# Minibinder replacements against a polymerase beta nucleotidyltransferase domain-containing protein

The target is a bacterial polymerase beta nucleotidyltransferase domain-containing protein.

Target sequence: MIKTYAVPAIINEKVRKYFEAILPSSEIITVYIFGSQVRGSIQNASDIDIAILFDEPAYKNDPIGTSAPAYLAATRVGLATALETDVTILNTASLEIAYEVITSGICLVNTDEEKKITYEITLRGMYYDFKPFLEEIRSECIASL

Starting binder: ELTPEEEARAALKALRLFRRRVARSGDLSSASTERVYEVFAGFYEEALVLAELERRRRRRRRR

This is the structural model for those sequences.
Amino acid sequence: MIKTYAVPAIINEKVRKYFEAILPSSEIITVYIFGSQVRGSIQNASDIDIAILFDEPAYKNDPIGTSAPAYLAATRVGLATALETDVTILNTASLEIAYEVITSGICLVNTDEEKKITYEITLRGMYYDFKPFLEEIRSECIASL
Amino acid sequence: ELTPEEEARAALKALRLFRRRVARSGDLSSASTERVYEVFAGFYEEALVLAELERRRRRRRRR
Repeated sequence: MIKTYAVPAIINEKVRKYFEAILPSSEIITVYIFGSQVRGSIQNASDIDIAILFDEPAYKNDPIGTSAPAYLAATRVGLATALETDVTILNTASLEIAYEVITSGICLVNTDEEKKITYEITLRGMYYDFKPFLEEIRSECIASL
Repeated sequence: ELTPEEEARAALKALRLFRRRVARSGDLSSASTERVYEVFAGFYEEALVLAELERRRRRRRRR
């Protein structure tokens, strides 16, 4: 039986360390961890799923330049924890993934509380508006939960 | 704590993660491709310089 668990302190520490290190020159609003590390699957080889929200005008103006330092920070976390990392950019993520991040994930870095709150409220509203249609499309996936 | 060699590996892994994400979500123009390599090559080259300086310091200090 797999037990629900809190994210290991080392993962939280390294995520904060490496993402905070790039904040002075970044357009990061928030950094979350989510997925298997947060859901409590603590078996070996679990990836660290990292989601980042960037300032929308900055990201749209230069998606590559705005996001590249975050990919470097994520791989630094992976090397420091001996785990693989994956990156999700919330600015372009699917509605379902973004909803999982904001409702089940853990926010470890927050540079602008007002923008964070606005983003999450807006996303929750969008998710609830489309939830009936999403469930209709995903009936087989729902049966497996 | 990451060594300069680990920083160089981080830069290469970051490029791989970026390419995997872009392949999944969208197209790359040739201008975008050039910018991707320019940015990540900068990270990698900086890490290699630091790694070489560290190797020279270690040789001078150890024996």

All structures and outcomes here are computed predictions, untested by experiment.

## R to Q at position 9, F to Q at 18, V to I at 39

The prediction for these replacements: affinity-enhancing. Binder Q18 keeps the old ring's contacts with target I64 and Y71, while its amide adds hydrogen bonds to S67 and the I64 backbone. The larger I39 reaches target I64 and A68, and Q9 still rests on target L79. Polar and packing gains may both contribute, and this design becomes the reference.

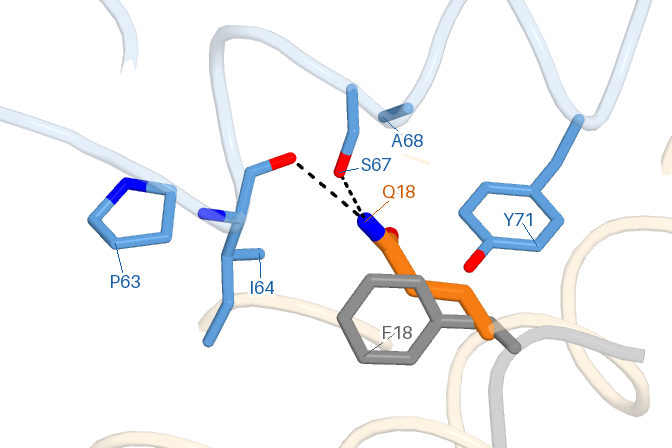
F (gray) to Q (orange) at position 18, with target I64, S67, A68 and Y71 in blue. In every panel, a dashed line is a polar contact in that particular model; the discussion ignores those that don't recur across predictions.

## K to A at position 13, R to N at 21

This pair is predicted to strengthen binding. Both sit on the binder's first helix, where A13 maintains contact with target T75. The shorter N21 trades a hydrogen bond to target T92 for bonds to Y71 and the V87 backbone, possibly a closer fit. Both replacements carry forward.

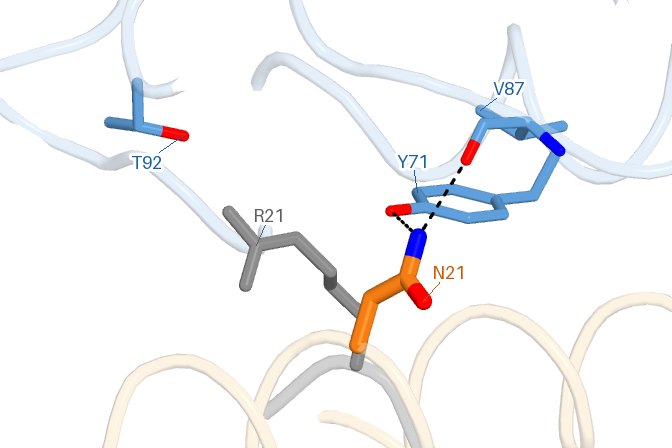
R to N at position 21, with target Y71, V87 and T92.

## E to D at position 6, F to M at 40

The computed effect on binding is strongly detrimental. Position 6 only grazes target L79 either way, but M40 loses the ring's contact with target A68. Salt bridges to target D62 and D86 also disappear, so F40 may help seat the binder. The reference stands.

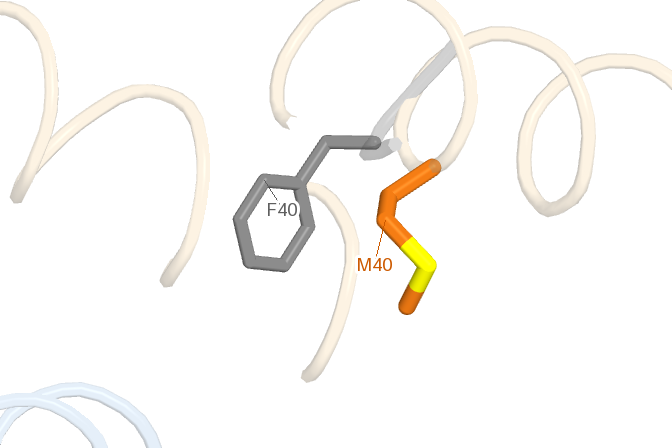
F to M at position 40, with the old binder laid onto the new pose.

## E to K at position 7, I to F at 39

Here's what this pair does: it sharply lowers predicted affinity, and neither replacement is kept. No reliable pose emerges, leaving only the old contacts as clues. Lysine would put a positive charge where binder E7 pairs with target R76, and phenylalanine may crowd target I64 and A68.

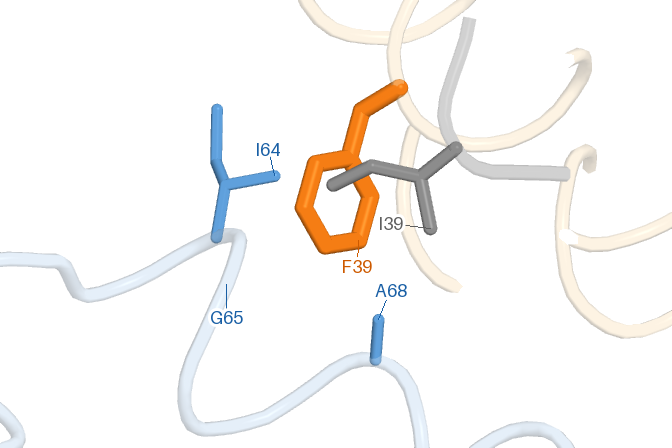
I to F at position 39, with target I64, G65 and A68.

## A to K at position 14, F to I at 40

When introduced together, these replacements greatly impair modelled binding and are dropped. The binder cannot be placed with confidence. In the reference, its small A14 lies against target Y71 and L72, where a long, charged lysine probably lacks room. Removing the F40 ring from target A68 may add to the cost.

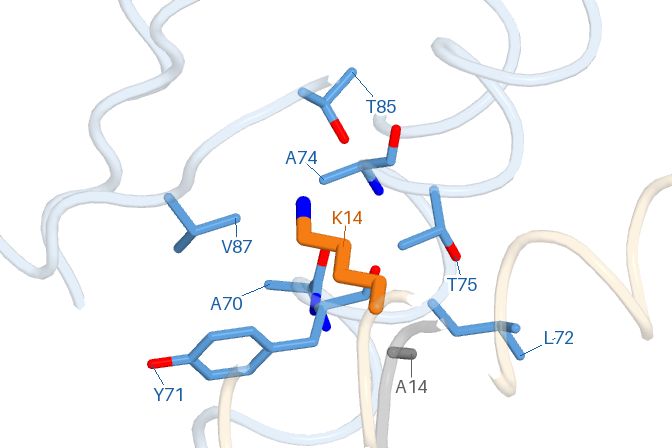
A to K at position 14, laid onto the earlier pose beside target Y71, L72 and T75.

## L to I at position 2, R to Y at 35

This variant roughly keeps its predicted affinity. Binder I2 retains target R76, L79 and A80 but loses Y18. Binder Y35 exchanges the salt bridge to target D62 for a hydrogen bond and still covers I64, apparently a workable substitute. The reference is unchanged.

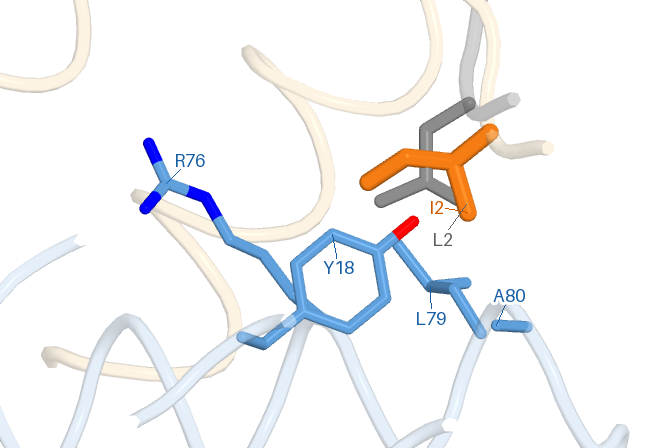
L to I at position 2, with target Y18, R76, L79 and A80.

## E to P at position 7, Q to F at 9, V to I at 22, I to A at 39

The prediction for this set: strongly affinity-reducing. Binder F9 gains contact with target L79, and I22 stays on I64. However, proline removes the salt bridge to target R76, while A39 is too short to cover target I64 and A68. Those losses plausibly outweigh the gain, and the set is discarded.

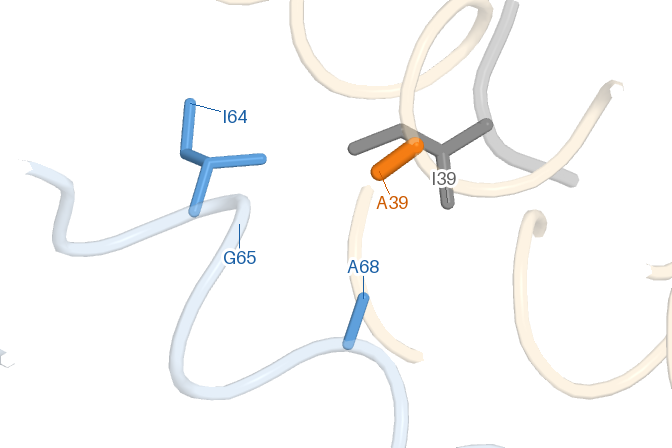
I to A at position 39, with target I64, G65 and A68.

## E to S at position 1, A to G at 41

These replacements are expected to strengthen binding, and they join the reference. Local contacts do not explain why: S1 gives up a salt bridge to target K17, and position 41 has no lasting contact. Elsewhere, binder L17, R24 and F40 engage target V87, D86 and Y71 respectively, while Q18 loses its hydrogen bonds.

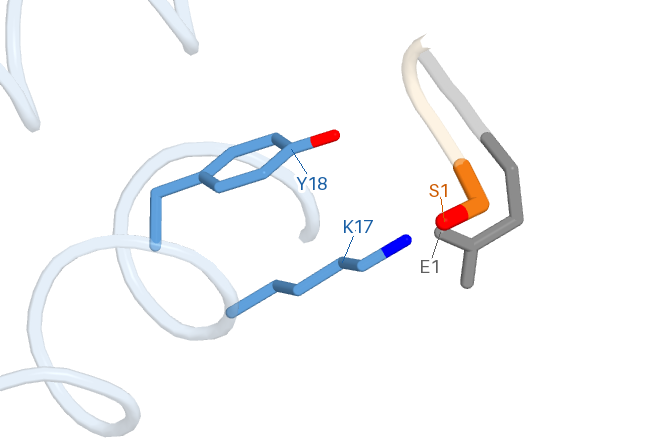
E to S at position 1, with target K17 and Y18.

## L to V at position 2, A to Q at 13, R to E at 24, I to Y at 39

The effect on modelled binding is very unfavorable, so the reference stays. The shorter V2 loses target R76 and L79, and the charge reversal at 24 removes a salt bridge to target D86. Binder Y39 shifts from target I64 to A68 and P69, while Q13 still meets T75. The damage may have several sources.

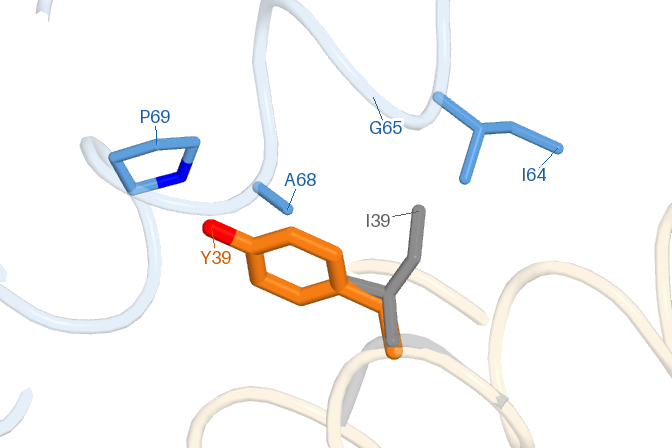
I to Y at position 39, with target I64, A68 and P69.

## Q to M at position 9, A to E at 31

Here's what these replacements do: they leave predicted affinity about the same and are not retained. Binder M9 adds hydrophobic contact with target L79, while position 31 loses a glancing touch on target I64. Both positions seem peripheral.

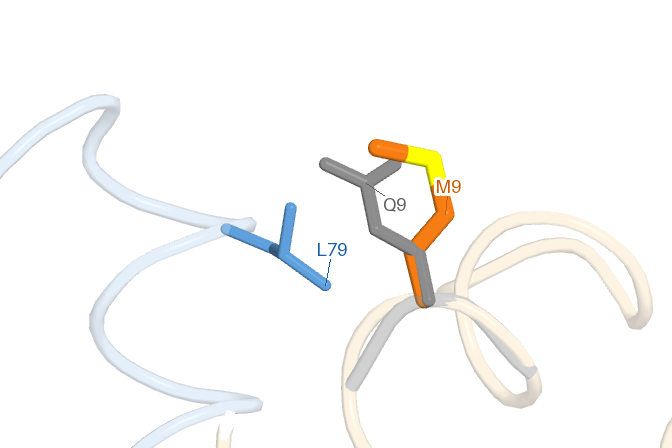
Q to M at position 9, with target L79.

## A to L at position 14, R to Y at 35

Introduced into the reference, this pair severely impairs predicted binding and is set aside. There is no dependable pose to inspect. Because Y35 is tolerated in an earlier design, suspicion falls on L14, which may overfill the space against target Y71, L72 and T75.

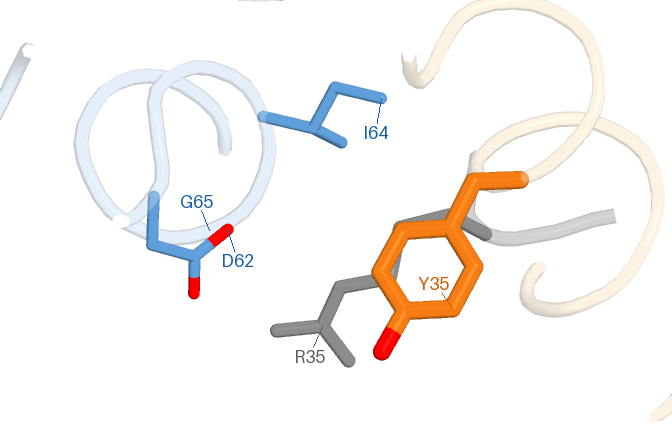
R to Y at position 35, laid onto the earlier pose beside target D62, I64 and G65.

## E to D at position 7, A to D at 10

This variant loses much of its predicted affinity, and its placement is uncertain. The shorter D7 may struggle to reach target R76. D10 would put a charge where binder A10 fits closely against target T75 and R76, and burying a carboxylate is costly. Neither carries forward.

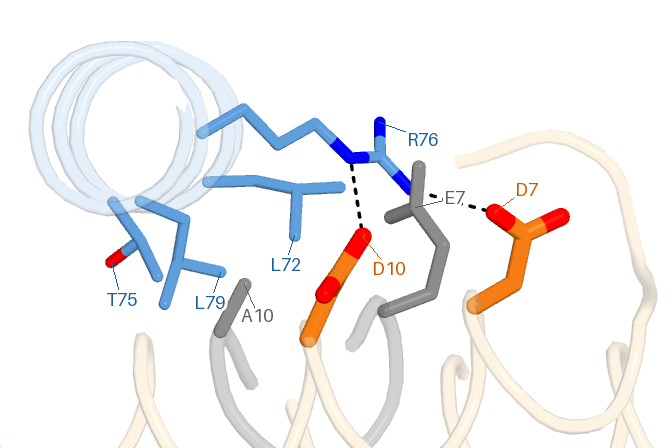
E to D at position 7 and A to D at 10, with target T75, R76 and L79.

## L to Y at position 2, E to G at 7

The prediction for this pair: markedly affinity-reducing. Binder Y2 touches target R76 but loses leucine's contacts with Y18 and L79, and G7 has no side chain to form the R76 salt bridge. This end of the binder probably loses its anchoring, and the reference holds.

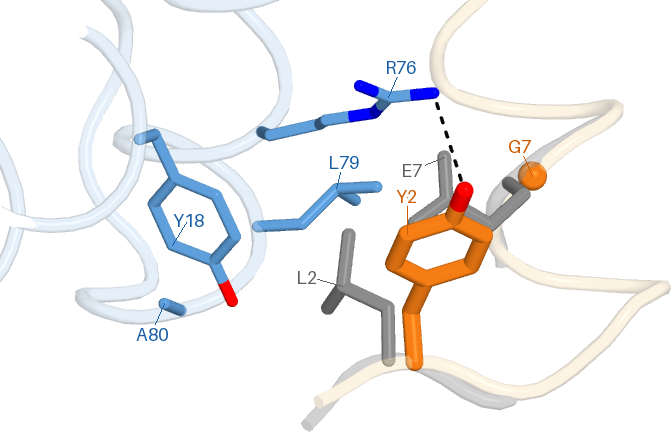
L to Y at position 2 and E to G at 7, with target Y18, R76 and L79.

## V to Q at position 22, S to E at 32, I to V at 39

These replacements leave computed binding roughly as is. Binder V39 loses contact with target I64, but E32 settles against that residue, perhaps compensating. Position 22 makes no consistent contact before or after. The set is not adopted.

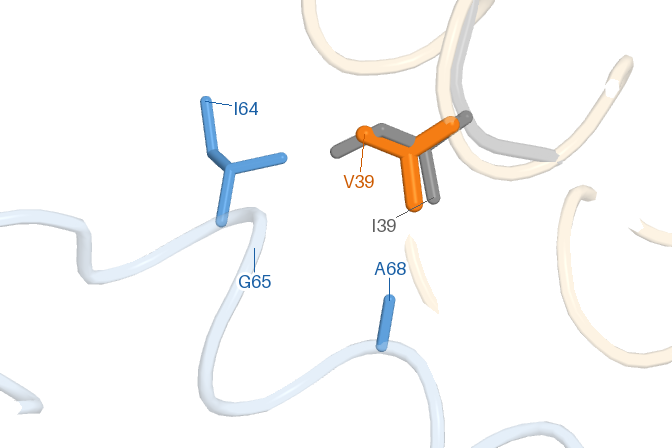
I to V at position 39, with target I64, G65 and A68.

## A to V at position 8, A to G at 14, S to E at 30, R to P at 61

The predicted effect on binding is favorable, and all four carry forward. Binder G14 only brushes target Y71 and T75, while V8, E30 and P61 make no stable contact. Binder Q18 regains its hydrogen bonds, though the link between R24 and target D86 goes. Glycine may let the helix settle differently, but the contacts do not single out a cause.

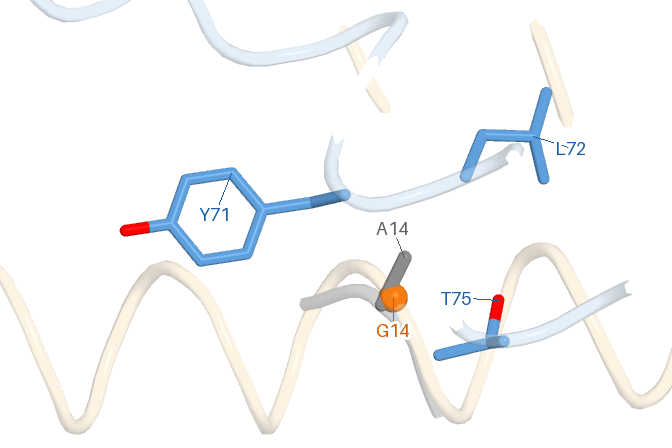
A to G at position 14, with target Y71, L72 and T75.

## L to Y at position 17, N to F at 21

Here's what this pair does: it lowers predicted affinity substantially and is rejected. Binder Y17 adds hydrogen bonds along the target strand from T85 to V87. However, F21 cannot make asparagine's bonds to target Y71 and V87, and binder R20 loses its salt bridge to D86. The new bonds apparently fail to compensate.

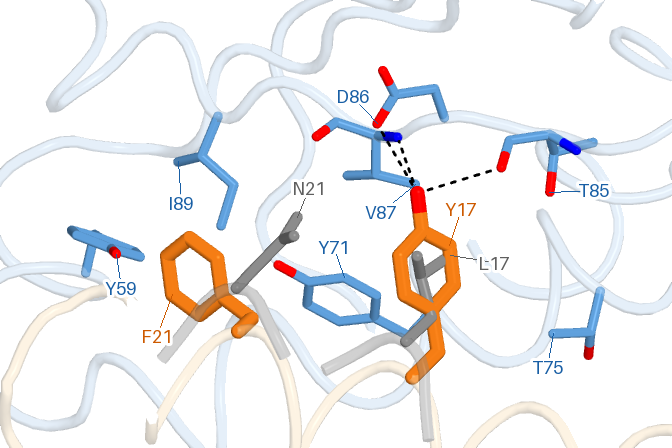
L to Y at position 17 and N to F at 21, with target Y71, T85, D86, V87 and I89.

## What this target wants from a binder

The best design is the one that adds V8, G14, E30 and P61, with predicted binding far better than the start.

Final binder: SLTPEEEVQAALAGLRLQRRNVARSGDLSEASTERVYEIFGGFYEEALVLAELERRRRRRPRR

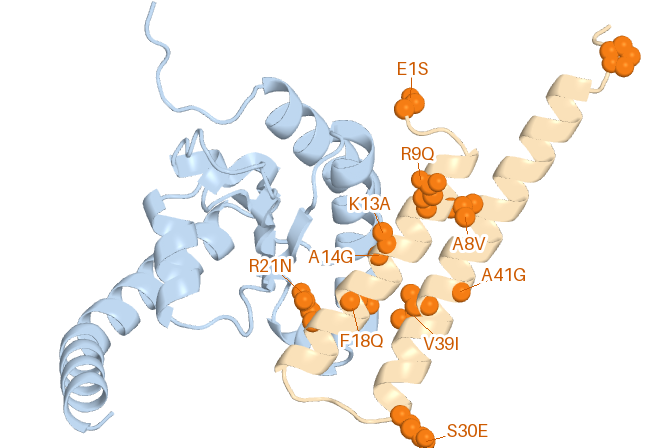
The final complex, with the target pale blue, the binder pale orange and changed side chains as orange spheres.

The predictions favor hydrophobic coverage of the target's helical surface: binder L2 near L79, L17 on Y71, and V36, I39, F40 and F43 across I64, A68, P69 and L72. They also favor amides at binder positions 18 and 21 that hydrogen-bond to target side chains and backbone. Binder E7, R20 and R35 supply opposite charges for target R76, D86 and D62, although tyrosine appears acceptable at 35.

Because every design combines replacements, lessons about single positions remain inferences. On the binder, the predictions favor keeping positions 10 and 14 small and uncharged, with isoleucine or valine at 39. They argue against removing E7 or F40, or making 17 and 21 aromatic together.